Client: How does a nanobody grip a surface where greasy and aromatic side chains lie among charged ones? The target is a phage associated protein from Gammaproteobacteria, possibly a single domain of it.

Target sequence: MANLTIEYGSLFRKEFANFPVKDQDAIVEFVEHIQNFGFTNLEGRNKSSDNVHKNDPHFAQKVKYARENHLWHYHIGILAFDLSKPFGDRTSEYVLHYQRVSDRVKIVDYSAHPPFNLPTASYLR

Starting nanobody: QVQLQESGGGLVQAGGSLRLSCAASGSISDSDFEGWYRQAPGKQRELVAVIFFGVDYYADSVKGRFTISRDNAKNTVYLQMDSLRPEDTAVYYCNANISETQSGNYWGQGTQVTVSS

A model of the two together, with the target as the first chain:
């Protein structure tokens, strides 16, 4: 089993029960996966959030914020995975945002992608 | 540290019922993720049921047949298993993941459930 410590942002904890059931299921399945396998064999695209498109109007600000807060995002398969892409690089309409430092993971939010918006500071608490 | 101990496993005929218990040696009221996995011989361990921030999740293969619950006063998580099938035969493991007080990912040693046809 992977030796990850998994934590959750305070707002994420409070909001989870109000997410649609299919979104709740996808998040539980991701948590189960990383508990058992870490970040290996993930179906969706998983990227550091400092990988901001150079045409983004807030490029410098987003790169700085993502790096300082160790932000990543995972294409979690909500509403579905784009099956035209290979396993391990499939995109979806929503991404799960998390912080990753060493073997510590903190799940903080999920949101539509596009647009590329990072979780606000209040979600990182 | 928290220790988890499963009980309630055994041999039962198809269509029967069992109730598994997972007793914790410390408080699990702060658990973010708590529930049950199972592993049949030669297969990977699979998630069966979990309580995640007070919301119940069930694998498709057990929906409508299994019910997870928690008794915080007894520090115990239960799995009520009804309408059992031979395919439910496995070792069942309790799991709790705690991110605050007594942080850690804890596993029991497992209890055997065998469903005969």
């Amino acid at each position: 089993m992977a030796n990850l410590t998994i934590e959750y942002g305070s707002l994420f904890r409070k909001e989870f029960a109000n997410f649609p059931v299919k979104d709740q299921d996808a998040i539980v399945e991701f948590v189960e996966h990383i508990q058992n396998f870490g970040f290996t064999n993930l179906e969706g695209r998983n990227k550091s959030s400092d990988n901001v498109h150079k045409n983004d109007p807030h490029f410098a600000q987003k790169v700085k914020y993502a790096r300082e807060n160790h932000l990543w995002h995972y294409h979690i398969g909500i509403l579905a995975f784009d099956l035209s892409k290979p396993f391990g690089d499939r995109t979806s309409e929503y991404v799960l945002h998390y912080q990753r430092v060493s073997d510590r993971v903190k799940i903080v939010d999920y949101s539509a992608h596009p647009p590329f918006n990072l979780p606000t500071a209040s979600y990182l608490r | 540290q928290v220790q988890l101990q499963e009980s309630g496993g055994g041999l039962v005929q198809a269509g029967g019922s069992l109730r598994l218990s997972c007793a914790a040696s410390g408080s699990i009221s702060d658990s973010d993720f708590e529930g049950w996995y199972r592993q049949a011989p030669g297969k990977q361990r699979e998630l069966v049921a979990v309580i995640f921030f007070g919301v119940d999740y069930y694998a498709d293969s057990v929906k409508g047949r299994f019910t997870i619950s928690r008794d915080n006063a007894k520090n115990t998580v239960y799995l009520q298993m009804d309408s059992l099938r031979p395919e439910d035969t496995a070792v069942y493991y309790c799991n709790a993941n705690i991110s605050e007080t007594q942080s850690g990912n804890y596993w029991g040693q497992g209890t055997q459930v065998t469903v005969s046809s």

Consultant: It has to cover the nonpolar patches while leaving the polar groups with partners. Every structure and outcome here is a computed prediction, with no assay behind it. Numbering runs sequentially along each chain, not by an antibody scheme.

Initially, the binder's CDR2 rings F52 and F53 lie against target Y8 and F16, while D32 in CDR1 forms a salt bridge with target R13. Each mutant is built on the working design, the best so far, and compared with it.

Client: What happens with D32E, F33L and F52H in the binder?

Consultant: The mutant ranks far lower, with no reliable pose. The original F52 nestles among target Y8, F16, I27 and V28, and F33 rests on target V31. Polar histidine may suit that greasy patch poorly, but the longer acid or the lost ring at 33 could also matter.

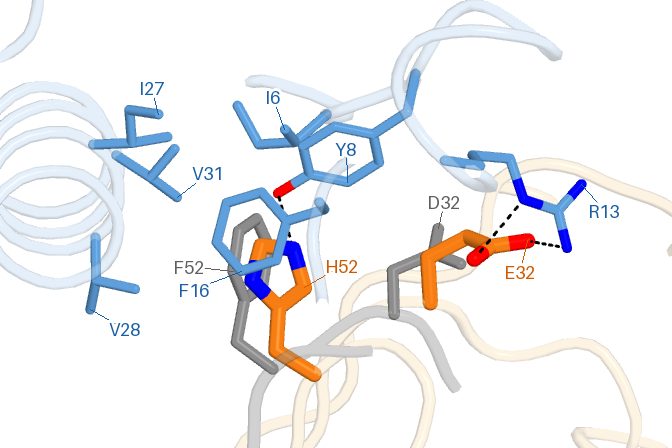
F52H and D32E near target Y8, R13 and F16, with old side chains gray, new ones orange and target residues blue. Dashes in these pictures mark polar contacts in a single prediction; only those that persist from model to model count as bonds in the text.

Client: And D32W, F52W and F53D?

Consultant: Again the ranking falls steeply, and the binder cannot be placed with confidence. The acid that pairs with target R13 is gone, and a charge replaces the ring lying on target Y8, R13 and F16. Either could be costly, as could the added bulk.

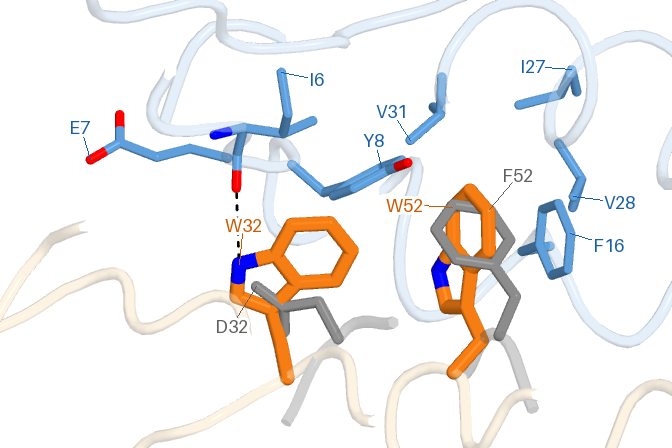
F52W and D32W near target Y8, F16 and V28.

Client: How about D32N and F52W, with S103T in CDR3?

Consultant: This ranks far lower too, without a trustworthy pose. Asparagine keeps aspartate's shape but lacks its charge for target R13, and tryptophan may crowd the space beside target F16. The original S103 only grazes target T5.

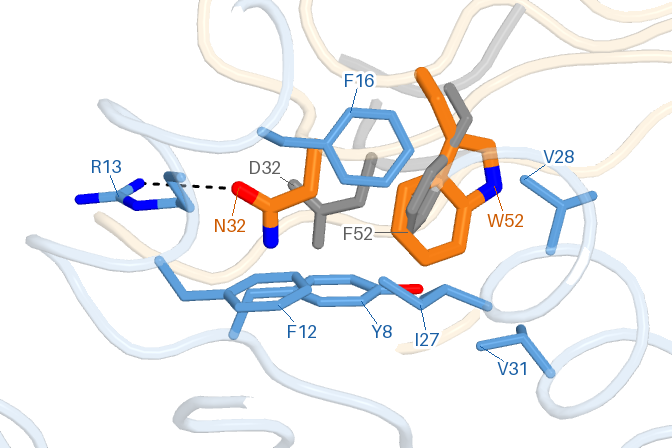
F52W and D32N near target Y8, R13 and F16.

Client: What about D32N and F52W alone?

Consultant: The drop is large and the pose remains uncertain. The pair therefore does damage without S103T, though I cannot separate lost charge from added bulk. The starting nanobody remains the working design.

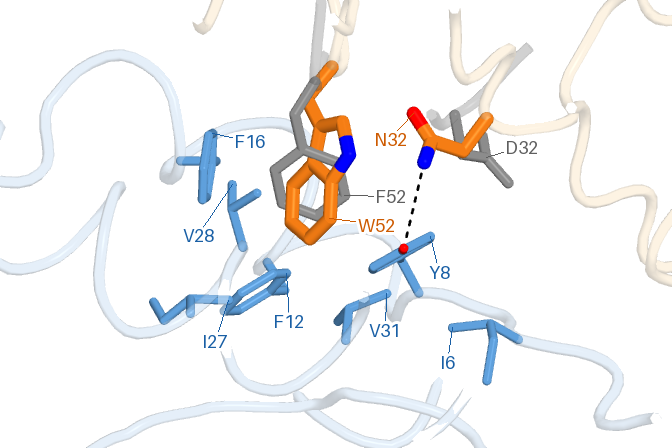
F52W and D32N near target Y8, F12 and F16.

Client: What do F52L and Y57R do in CDR2?

Consultant: The modelled interaction gets much stronger, and both changes are carried forward. L52 keeps target Y8 and F16 while letting go of I27 and V28. R57 still lies on target V28, but trades tyrosine's hydrogen bond to target E29 for a salt bridge with D25.

The binder's V50 now reaches target V28, and the backbones of framework R45 and L47 hydrogen-bond to target N36 and E32. Binder Y37 loses its bond to target Q35, and W107 leaves target M1. A smaller side chain and a new charge pair plausibly let the binder settle differently, but neither change is isolated.

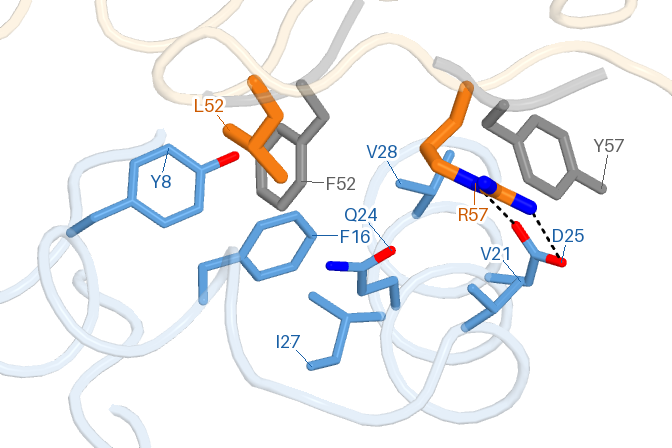
F52L and Y57R near target Y8, F16, D25 and V28.

Client: Where do D32T, E100N and N105R leave it?

Consultant: Far below the working design. T32 still touches target Y8 but loses the R13 salt bridge. In CDR3, N105 bonds to target N3, Q35 and the L4 backbone, whereas R105 engages Q35 and N36. The framework's recently gained backbone bonds vanish, perhaps because arginine competes for target N36. Position 100 has no lasting contact either way.

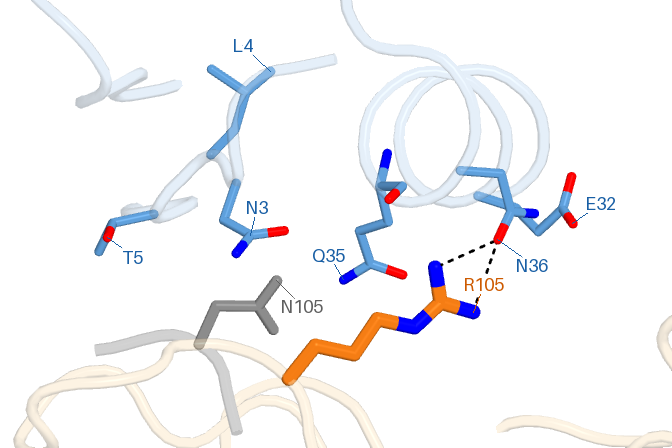
N105R near target N3, L4, Q35 and N36.

Client: And F33K, I98V and S103T?

Consultant: The modelled interaction gets much weaker. K33 stays on target V31 and adds a salt bridge to E32 and a hydrogen bond to Q35, while binder E100 pairs with target R13. Yet binder R45 and L47 lose their bonds to target N36 and E32, so the new charge pairs may come at the framework's expense. V98 and T103 have little contact with the target.

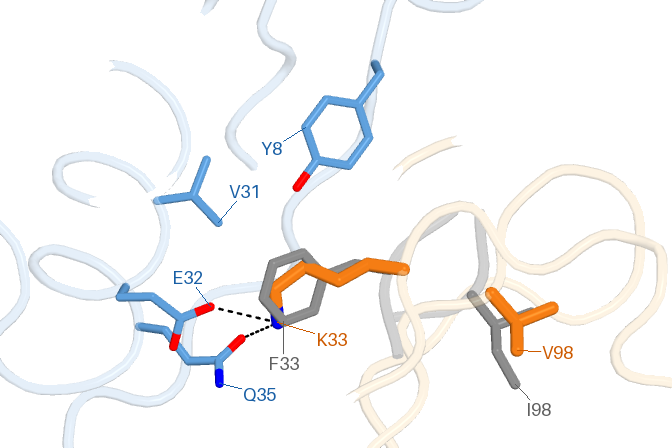
F33K and I98V, with target V31, E32 and Q35.

Client: What comes of F33V, N95E and S99D?

Consultant: A much lower ranking. D99 gains a salt bridge to target R13, but V33 shifts from target V31 to Y8, and E95 loses asparagine's hydrogen bond to target Q35. Binder D32 also leaves target Y8. The extra acid apparently cannot pay for these losses.

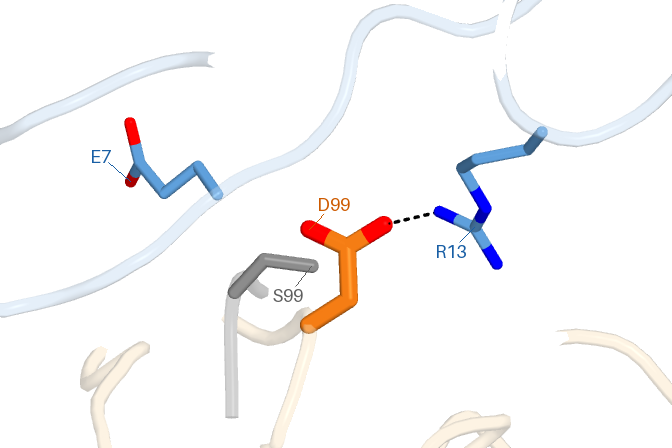
S99D near target E7 and R13.

Client: How do R57T and N97M fare?

Consultant: They rank far lower. T57 keeps target V28 but cannot form the D25 salt bridge. M97 lies against target I6 and Q35, but its side chain cannot replace asparagine's bond to the I6 backbone. Either lost polar link could explain the fall.

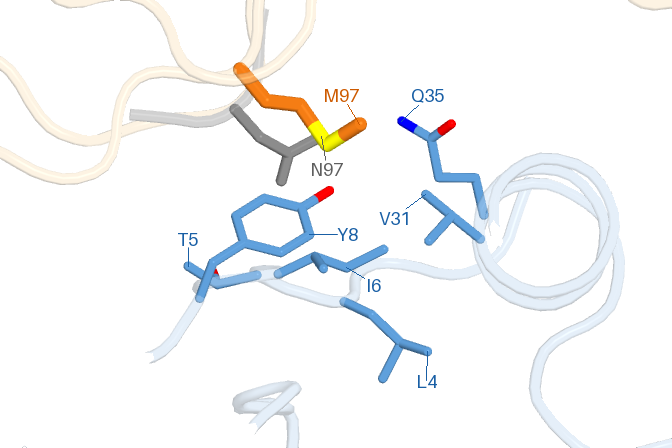
N97M near target I6, Y8 and Q35.

Client: And F33W with N105T?

Consultant: The modelled interaction gets stronger, making this the working design. W33 spans target V28 as well as V31, and a broader ring plausibly covers that nonpolar helix face better. T105 keeps just the bond to the target's L4 backbone. Binder Y37 regains target Q35, and N97 moves its hydrogen bond from target I6 to Y8. The two changes share the credit.

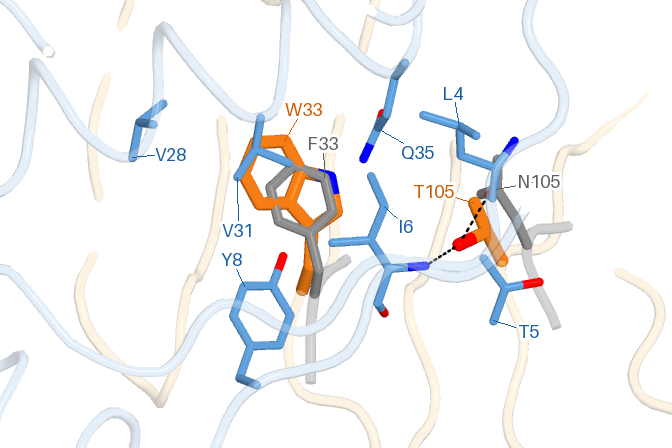
N105T and F33W near target L4, V28 and V31.

Client: What about D30N, N97Q and S103P?

Consultant: This mutant ranks higher, and all three changes stay. Q97 keeps the hydrogen bond to target Y8 and also lies against I6, probably thanks to its extra length. P103 gives up serine's bond to target R104 and merely brushes T5, though proline may stiffen the loop. Position 30 makes no lasting contact before or after, so contacts reveal no role for it.

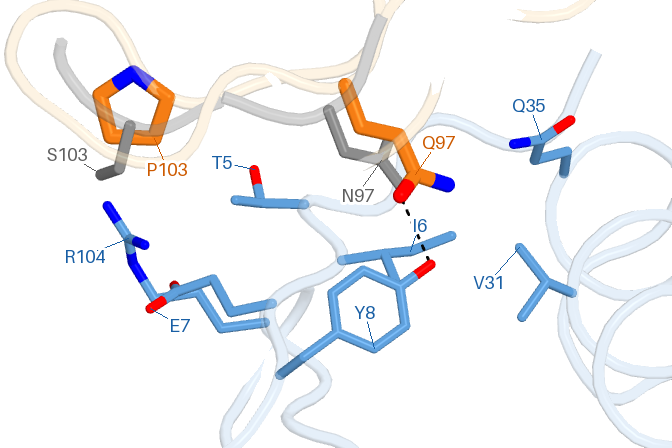
N97Q and S103P near target T5, I6, Y8 and R104.

Client: What follows from F53Y and N95G?

Consultant: The ranking plunges, and no dependable pose emerges. F53 sits among target Y8, F12, R13 and F16, where an added hydroxyl might find neither room nor a partner. Glycine removes the side chain that bonds to target Q35 and may loosen the base of CDR3. Either could be responsible.

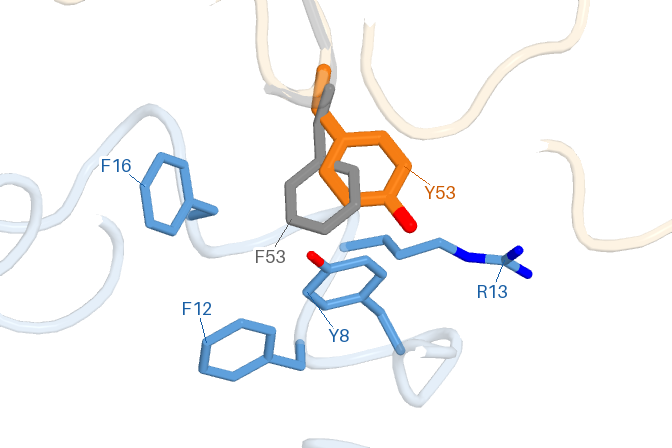
F53Y near target Y8, F12, R13 and F16.

Client: And W33F, Q97H and P103S?

Consultant: The ranking is about level, so the working design stands. F33 keeps target V31 but loses V28 and Q35. H97 preserves glutamine's contacts with target I6 and Y8 and adds a bond to Q35, while S103 bonds to target E7. These gains may offset the smaller ring.

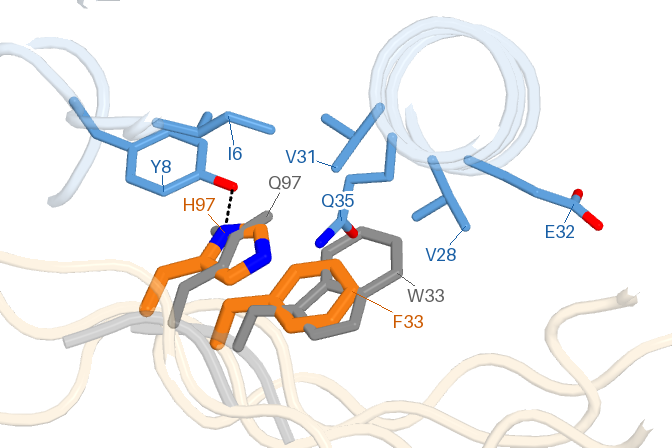
Q97H and W33F near target I6, Y8, V31 and Q35.

Client: How about L52I and F53I?

Consultant: The modelled interaction is essentially unchanged, and neither change is kept. I52 holds target F16 and exchanges Y8 for V28. I53 touches the same target residues as phenylalanine does, suggesting that this patch needs nonpolar packing more than an aromatic ring.

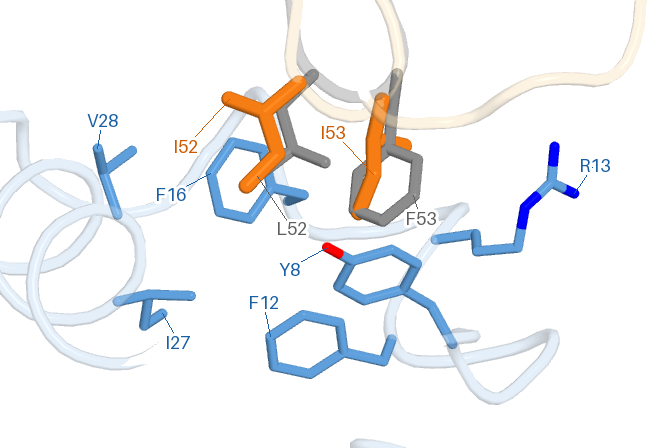
F53I and L52I near target Y8, F12, F16 and V28.

Client: What do D32A and Q97W do?

Consultant: They make the modelled interaction much weaker. A32 still touches target Y8 but loses the R13 salt bridge. W97 spreads over target T5, I6 and E7, giving up the bond to Y8. Binder R45 and N95 also lose their bonds to target N36 and Q35, which hints that the bulky ring displaces the interface.

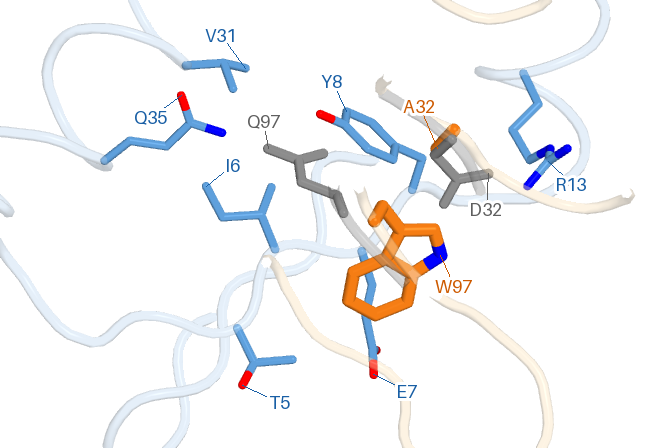
Q97W and D32A near target I6, E7, Y8 and R13.

Client: Which design is best overall?

Consultant: The one carrying D30N, F33W, F52L, Y57R, N97Q, S103P and N105T. It ranks far higher than the start, and its interface is predicted with confidence.

Final nanobody: QVQLQESGGGLVQAGGSLRLSCAASGSISNSDWEGWYRQAPGKQRELVAVILFGVDRYADSVKGRFTISRDNAKNTVYLQMDSLRPEDTAVYYCNAQISETQPGTYWGQGTQVTVSS

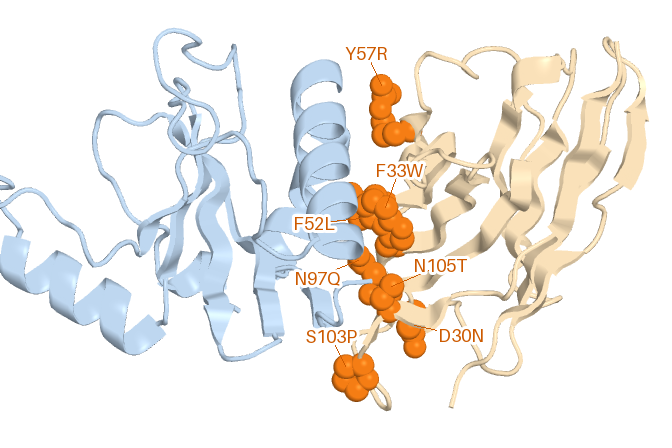
The whole final complex, with the target pale blue, the binder pale orange and side chains that differ from the start as orange spheres.

Client: So what does this target want from a binder?

Consultant: The predictions favor a nonpolar center flanked by matched charges. Binder positions 52 and 53 cover the patch around target Y8 and F16, with leucine or isoleucine at 52 and phenylalanine or isoleucine at 53. Position 33 suits an aromatic ring over target V31. On the flanks, binder D32 pairs with target R13, and binder R57 with target D25.

Position 97 favors a moderately sized polar side chain, such as glutamine or histidine, that can bond to target Y8. Binder N95 and Y37 bond to target Q35, while framework R45 and L47 hold target N36 and E32.

The predictions argue against replacing D32, putting tryptophan at 52 or 97, adding polar groups at 52 or 53, or gaining a salt bridge while existing contacts are lost. These warnings come from combined changes, so each is an inference about which change matters.